The target was an AtuA-like ferredoxin-fold domain-containing protein from bacteria.

Target sequence: MKKLYDIAHSRAGDKGNTLMLSLIPYNEQDYQLLCEKITAEKVKKHLEGIVEGKVIRYELPNISALQFVCYNAMGGGVTTSLSIDTHGKSLSYALLEMKVDM

Starting nanobody, numbered sequentially along the chain: QVQLVESGGGLVQTGGSLRLSCAASGRTFSISSMGWFRQAPGKEREFVSSIYLSLGITFYANSVKGRFTISRDNAKNTVYLQMNSLKAEDTAVYYCAASVSSGRFLLREEYVDYWGQGTQVTVSS

Backbone model:
């Protein structure tokens, strides 16, 4: 069982409560594996507590990348408020801790 | 095996402050999250705050946000809960909790693998 950070990198961006996460394999041969394994549903489950809304995955095959748009993120929920420690850490690293069954 | 030992509880007046500490010992390398739950007499235990240790992502119950701050030391084996602007409603036994499950950022009670013994916090008028 590998972690995503072993085979991919990620960048995070946001607008309001919408979190945007890229997922880009180091080796483009792994793009199809990421498409098969890293679904929007799995990302939403993985980011429980951070993302409370919908996760939509976009495929960008011309650059071998996936983009996840995560709604109602980063404290948009009703029962738990998120406070993110920004000392050199980002939500892209949170995505990259996801396990991949290879 | 992980053992959690809380300290810092006590009696304080409304509006006062306390700092709780939780020291972890044993196989601490496996701990991914630590946090605090509390239980008042006659109530169910409730989530207060947690921290995902490797990334420093923190979570707070709405009832304590802005008043309580969770943090960790540089050694990563001890977490703190700084409790400011304390209210009578904060009176409870506070339990340190830890999980070894790296796939979860928010420490939910059902994922807790290790509990401390609890420390009493009493807020009087």
């Amino acid at each position: 069982m590998k972690k995503l950070y072993d085979i991919a990198h990620s960048r995070a961006g946001d607008k309001g409560n919408t979190l945007m996460l890229s997922l880009i394999p180091y080796n483009e041969q792994d793009y199809q594996l990421l498409c098969e394994k890293i679904t929007a549903e799995k990302v939403k489950k993985h980011l429980e507590g951070i993302v409370e809304g919908k996760v939509i995955r976009y495929e960008l095959p011309n650059i071998s990348a996936l983009q996840f748009v995560c709604y109602n993120a980063m404290g948009g929920g009703v029962t738990t408020s998120l406070s993110i420690d920004t000392h050199g850490k980002s939500l892209s690293y949170a995505l990259l801790e996801m396990k991949v069954d290879m | 095996q992980v053992q959690l030992v809380e300290s810092g509880g006590g009696l304080v007046q409304t509006g006062g402050s306390l700092r709780l500490s939780c020291a972890a010992s044993g196989r601490t390398f496996s701990i991914s999250s630590m946090g605090w739950f509390r239980q008042a007499p006659g109530k169910e235990r409730e989530f207060v705050s947690s921290i995902y240790l490797s990334l420093g992502i923190t979570f707070y119950a709405n009832s304590v946000k802005g008043r309580f701050t969770i943090s960790r030391d540089n050694a990563k084996n001890t977490v703190y809960l700084q409790m400011n602007s304390l209210k009578a409603e904060d009176t409870a036994v506070y339990y340190c909790a830890a999980s070894v499950s790296s796939g979860r950022f928010l420490l939910r009670e059902e994922y807790v693998d290790y509990w401390g013994q609890g420390t009493q916090v009493t807020v009087s008028s």

Every structure and outcome described here was computed, not measured.

## Step 1: G103P

The G103P variant was predicted to associate with the target far less readily than the starting design, which remained the baseline. Gly103, in CDR3, had only grazed target His46, yet with proline the nanobody could not be placed reliably. So slight a contact suggests that the loop needed a backbone shape that glycine allows and proline does not.

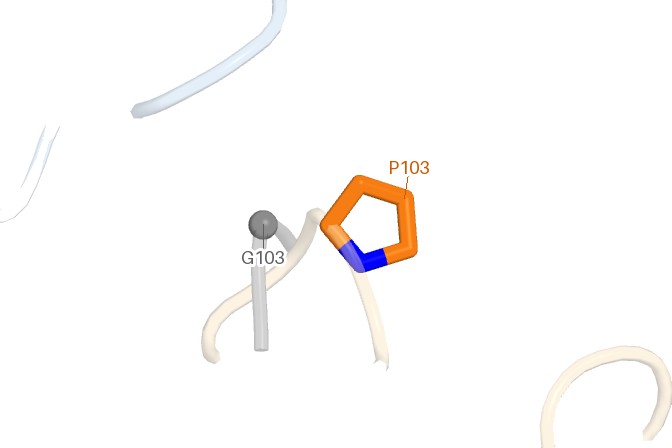
G103P, with no target residue near enough to draw; close-ups show old side chains in gray, new ones in orange and target residues in blue. These views use one predicted model apiece and draw its polar contacts as dashes; only those that persist from model to model count as bonds in the text.

## Step 2: S54H/I57Y/F59L

Predicted affinity for S54H/I57Y/F59L was severely compromised. In the baseline's CDR2, the Ser54 backbone had hydrogen-bonded to target Lys89, Ile57 had rested on target Leu82, and Phe59 had covered target Gly49, Ile50 and Leu82. The variant had no convincing binding mode, and no single swap could be blamed.

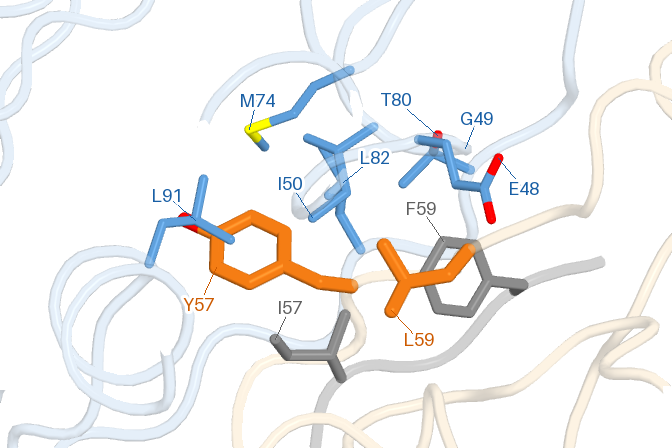
I57Y and F59L near target Gly49, Ile50, Thr80 and Leu82.

## Step 3: S32Y

In silico, S32Y left affinity about the same and was not kept. Neither residue at this CDR1 position touched the target consistently. The nanobody did shift, trading backbone hydrogen bonds with target Ser81 and Ser83 for one with Asp85, to no net benefit.

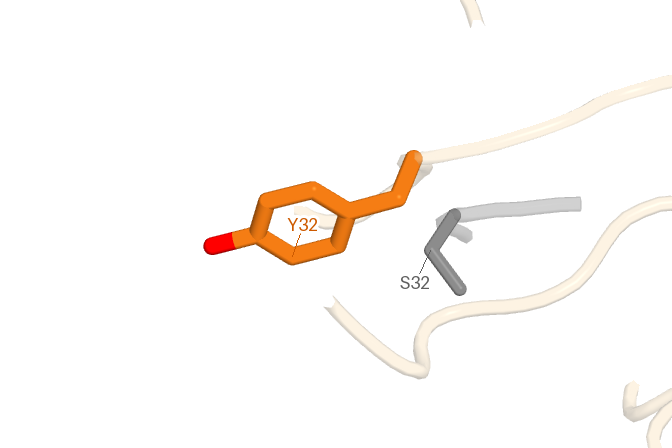
S32Y, with no target residue within drawing range.

## Step 4: F105L

The F105L variant was predicted to associate more readily and became the baseline. Phe105, in CDR3, had lain against target His46, Ile50 and Ala94. Leu105 kept the His46 contact and added a backbone-to-backbone hydrogen bond with it, so the smaller hydrophobic side chain may have let the loop sit closer to that helix.

The whole nanobody also moved. Its Phe47 met target Leu82, Ile57 met target Thr86, and the Leu55 backbone bonded to target Lys89. Backbone bonds to target Ser81 and Ser83 were lost, as was the contact of binder Phe59 with target Leu82.

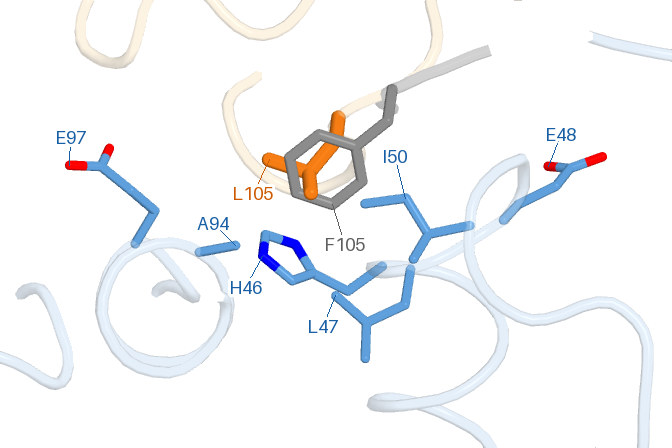
F105L among target His46, Ile50, Ala94 and Glu97.

## Step 5: F59G

For F59G, predicted affinity was badly compromised. The ring of Phe59 in CDR2 had leaned on target Gly49, Ile50 and Ile84, and without it no dependable complex emerged. Glycine probably left this nonpolar patch uncovered.

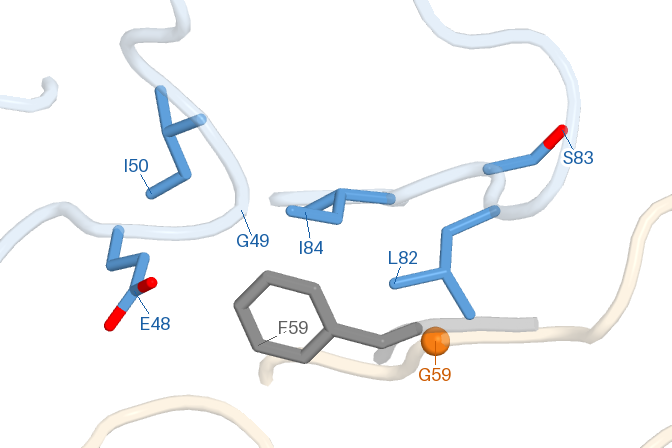
F59G beside target Gly49, Ile50 and Ile84.

## Step 6: I31T

In silico, I31T raised affinity, and it was carried forward. Neither isoleucine nor threonine at this CDR1 position made a lasting contact with the target, so the contacts did not explain the gain.

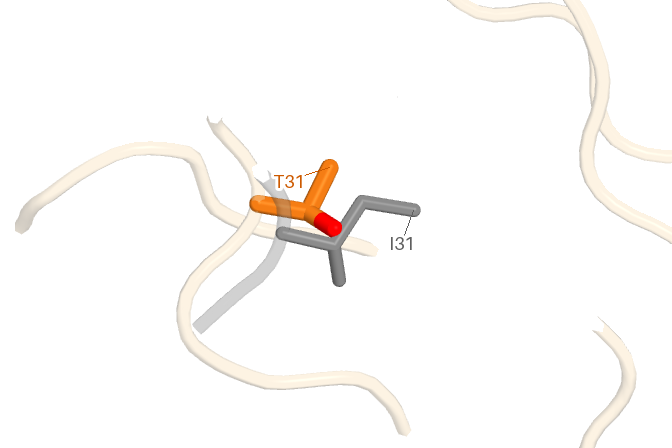
I31T, with no target residue close enough to show.

## Step 7: I57L/V100T/Y111D

The I57L/V100T/Y111D variant was predicted to associate more readily, and all three swaps entered the baseline. In CDR2, Leu57 gave up the contact that Ile57 had made with target Thr86. CDR3 positions 100 and 111 had no stable contact before or after, but the backbone of binder Ser102 gained a hydrogen bond to target Lys45. The swaps may have helped indirectly by settling CDR3, though none could be credited alone.

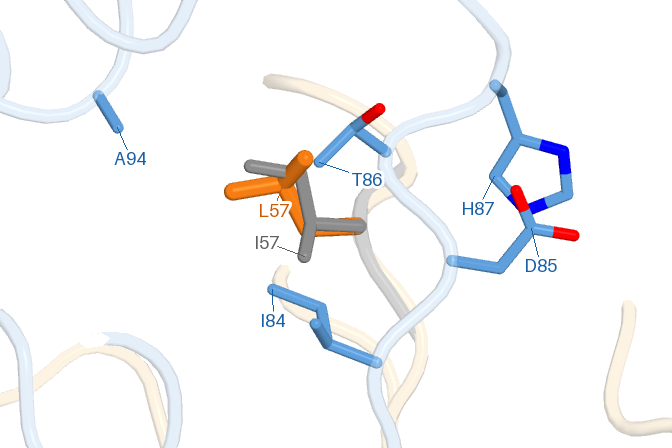
I57L near target Ile84, Asp85, Thr86 and His87.

## Step 8: L57D

Predicted affinity for L57D fell sharply. Although Leu57 in CDR2 had held no regular contact, aspartate left the nanobody without a credible placement. Repulsion from nearby target Asp85, or the cost of partly burying a charge, may have been responsible.

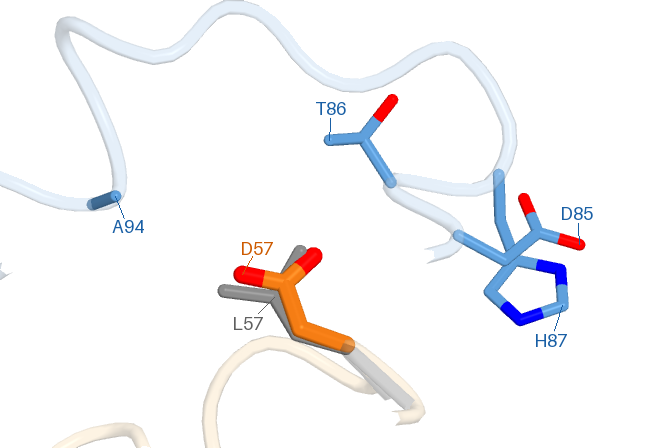
L57D laid onto the baseline pose, near target Asp85, Thr86 and His87.

## Step 9: G56A

In silico, G56A made little difference to affinity and was not adopted. Gly56 in CDR2 had no consistent partner, and alanine merely brushed target Asp85 and His87. There was apparently room for a methyl group but little to gain from it.

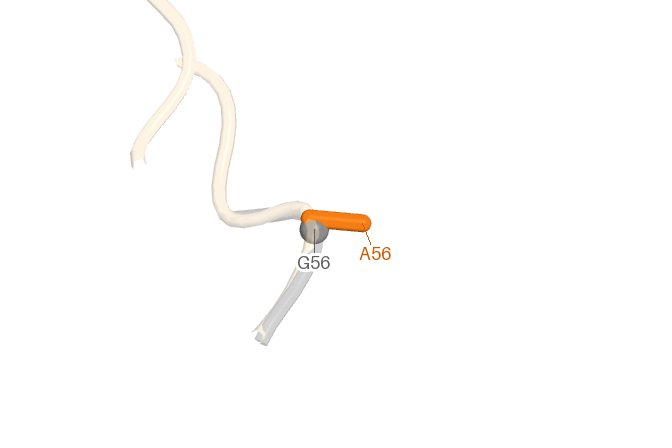
G56A, with no target residue near enough to be drawn.

## Step 10: L55I

The L55I variant was predicted to associate about as readily as the baseline, which kept leucine. Leu55 in CDR2 had sat against target Tyr93, Ala94 and Glu97. Isoleucine lost the Tyr93 contact and gained a backbone hydrogen bond to target Lys89, while binder Tyr52 lost its bond to target Glu97. These changes seemed to cancel out.

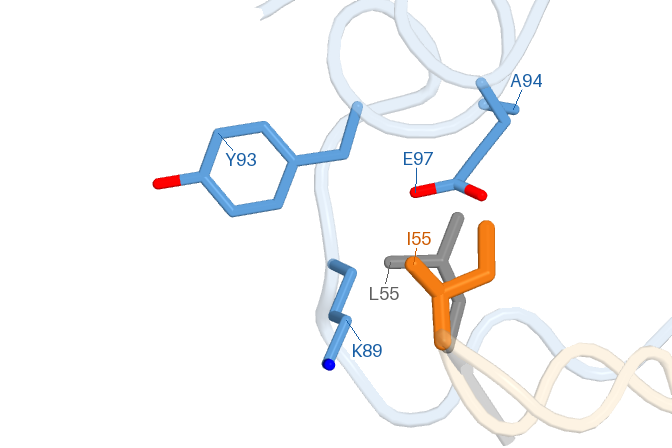
L55I beside target Lys89, Tyr93, Ala94 and Glu97.

## Step 11: L106Y

Computed affinity for L106Y was heavily compromised. Leu106 in CDR3 had rested against target Glu48, and tyrosine kept that contact, added a hydrogen bond to it and reached target Leu82. However, binder Phe59 came off target Gly49 and Ile50, and binder Ser101 lost its hydrogen bond to target Lys99. The larger ring apparently made its local gains at the expense of more valuable contacts.

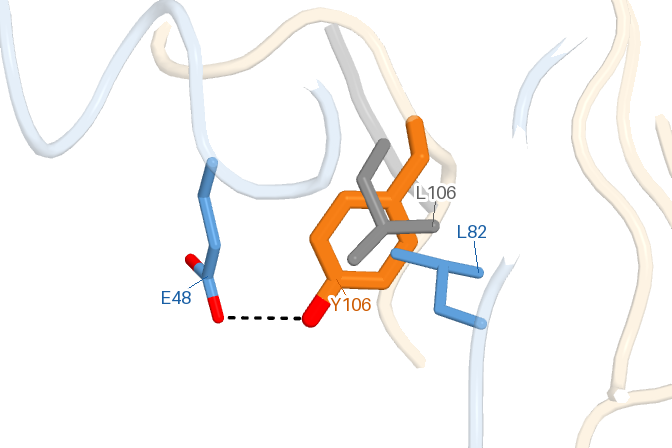
L106Y with target Glu48 and Leu82.

## Step 12: F59L

In silico, F59L alone greatly lowered affinity. Leu59 touched target Ile84 instead of Gly49 and Ile50. In CDR3, backbone hydrogen bonds from Ser102 to target Lys45 and from Gly103 to target His46 disappeared, and the bond to target Lys99 passed from Ser101 to Ser102. Together with F59G, this suggested that the patch needed a broad, flat ring, which can lie closely over the exposed backbone of a glycine.

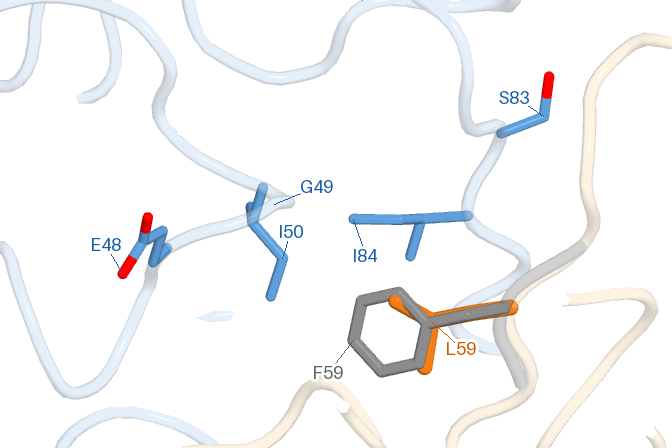
F59L near target Gly49, Ile50 and Ile84.

## Step 13: S102P/G103S/L105E

The S102P/G103S/L105E variant was predicted to associate far less readily than the baseline. These CDR3 positions had bonded through their backbones to target Lys45 and His46, and no well-defined complex survived their replacement. Proline and serine could have distorted the loop, and glutamate replaced a hydrophobic contact with a charge, but this step could not separate the effects.

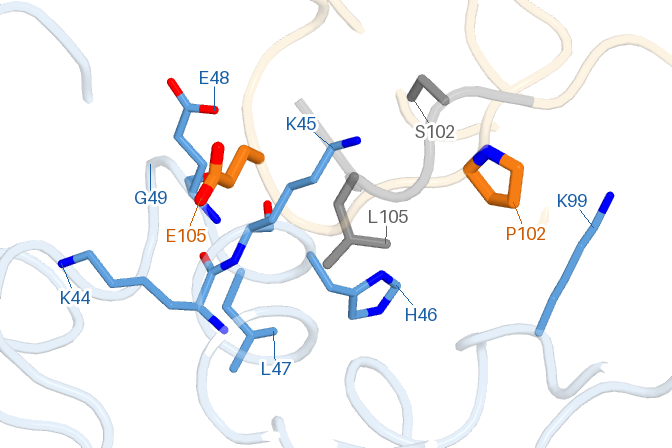
S102P and L105E laid onto the baseline pose, near target Lys45, His46 and Glu48.

## Step 14: Y52R/L55D/G56N

Predicted affinity for Y52R/L55D/G56N was severely reduced. In CDR2, Tyr52 had touched and hydrogen-bonded to target Glu97, while Leu55 had covered target Tyr93, Ala94 and Glu97. The variant could not be positioned with confidence. Arginine might in principle pair with Glu97, but aspartate brought a like charge toward it and removed nonpolar surface, one possible cause among the three swaps.

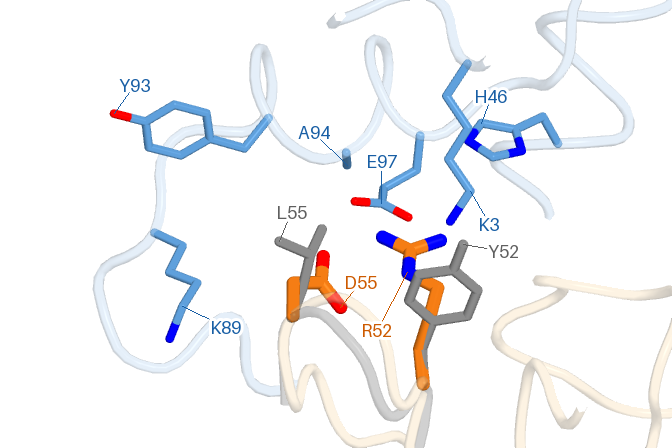
Y52R and L55D laid onto the baseline pose, near target Tyr93, Ala94 and Glu97.

## Step 15: L105E

In silico, L105E by itself lowered affinity drastically. Leu105 had held target His46 through both side chain and backbone, whereas glutamate gave no reliable binding mode. A carboxylate probably suited the nonpolar surroundings of target Ile50 and Ala94 poorly. This swap could have sufficed for the result of step 13.

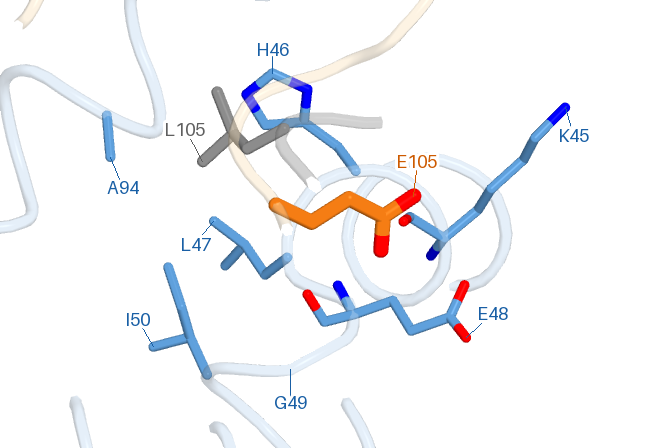
L105E laid onto the baseline pose, among target His46, Glu48, Ile50 and Ala94.

## Step 16: T58G

The T58G variant was predicted to associate about as readily as the baseline and was not retained. Thr58 in CDR2 had no persistent contact, while glycine formed a backbone-to-backbone hydrogen bond with target Asp85. Added flexibility may have offset the new bond.

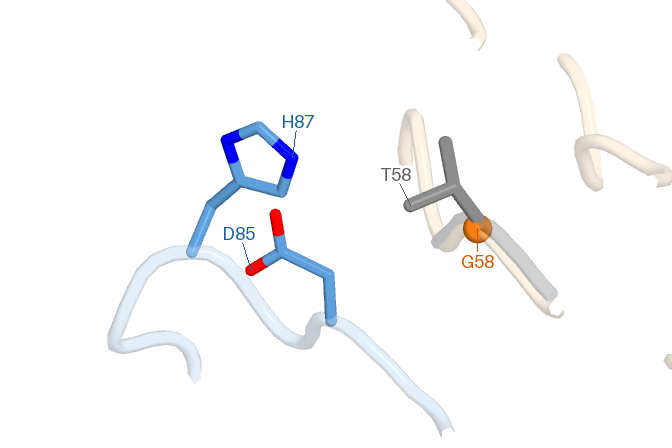
T58G beside target Asp85 and His87.

## Step 17: R104A/L105Q/L106F

Modelled affinity for R104A/L105Q/L106F was strongly compromised. In CDR3, Arg104 had lain along target Lys45 and His46 and formed a salt bridge with Glu48, while binder Leu105 and Leu106 had touched target His46 and Glu48, respectively. No trustworthy complex formed, and the lost charge, added polarity or extra bulk could each have contributed.

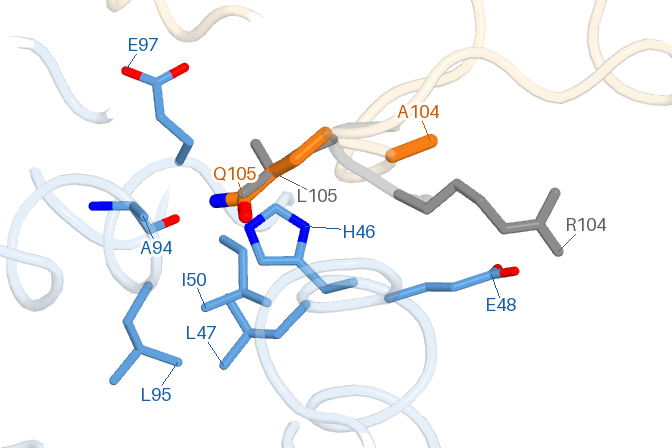
R104A and L105Q laid onto the baseline pose, near target His46, Glu48, Ile50 and Ala94.

## Step 18: L105W

In silico, L105W lowered affinity steeply. The fit of Leu105 against target His46 gave way to an uncertain placement of the whole nanobody. Since leucine had also outperformed phenylalanine, the site probably had limited room, and hydrophobicity alone was not enough.

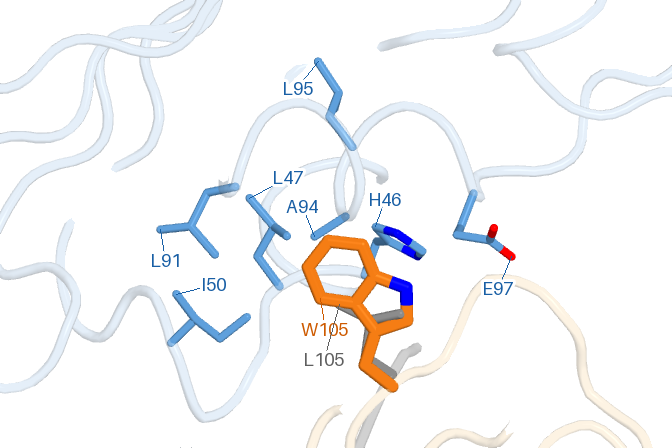
L105W laid onto the baseline pose, among target His46, Ile50, Leu91 and Ala94.

## Step 19: R104L

The R104L variant was predicted to associate far less readily than the baseline. Arg104 had paired with target Glu48 and rested on Lys45 and His46, and with leucine the binding mode became unclear. The salt bridge and long reach of arginine likely outweighed any repulsion from target Lys45.

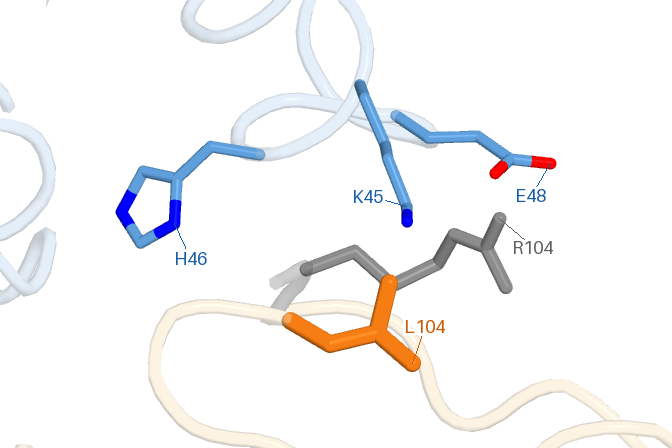
R104L laid onto the baseline pose, beside target Lys45, His46 and Glu48.

## The final design and what the target favored

The best design was the baseline set in step 7, carrying I31T/I57L/V100T/F105L/Y111D. It was predicted to bind far better than the starting nanobody, with a confidently modelled interface.

Final sequence: QVQLVESGGGLVQTGGSLRLSCAASGRTFSTSSMGWFRQAPGKEREFVSSIYLSLGLTFYANSVKGRFTISRDNAKNTVYLQMNSLKAEDTAVYYCAASTSSGRLLLREEDVDYWGQGTQVTVSS

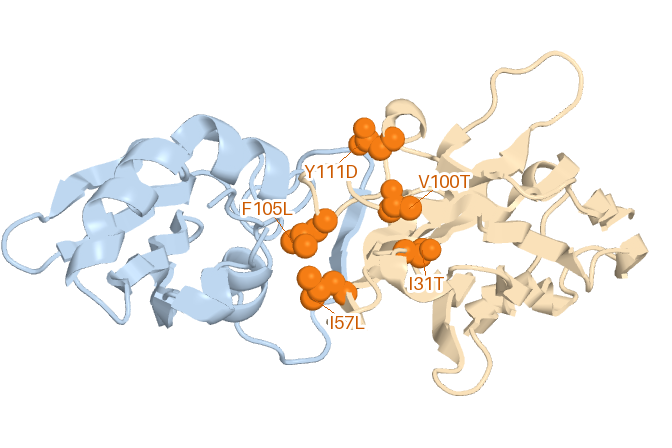
The final complex, with the target in pale blue, the binder in pale orange and side chains that differ from the start as orange spheres.

The predictions favored a binder that held the target with CDR3 and CDR2. In CDR3, the backbones of Ser102, Gly103 and Leu105 bonded to target Lys45 and His46, Ser101 bonded to target Lys99, and Arg104 and Arg108 formed salt bridges with target Glu48. The preferred residues were glycine at 103, a long, positively charged side chain at 104, and medium-sized aliphatic ones at 105 and 106.

In CDR2, the predictions favored an aromatic ring at 59 over target Gly49 and Ile50, and leucine or isoleucine at 55 against the target helix bearing Ala94. Binder Tyr52 and Ser54 supplied hydrogen bonds to target Glu97, though neither was varied alone.

The models disfavored proline at binder position 103, acidic residues at 57 or 105, bulky rings at 105 or 106, a smaller side chain at 59, and loss of the arginine at 104. Added contacts did not by themselves improve predicted binding, and some gains came from swaps with no stable contact at all.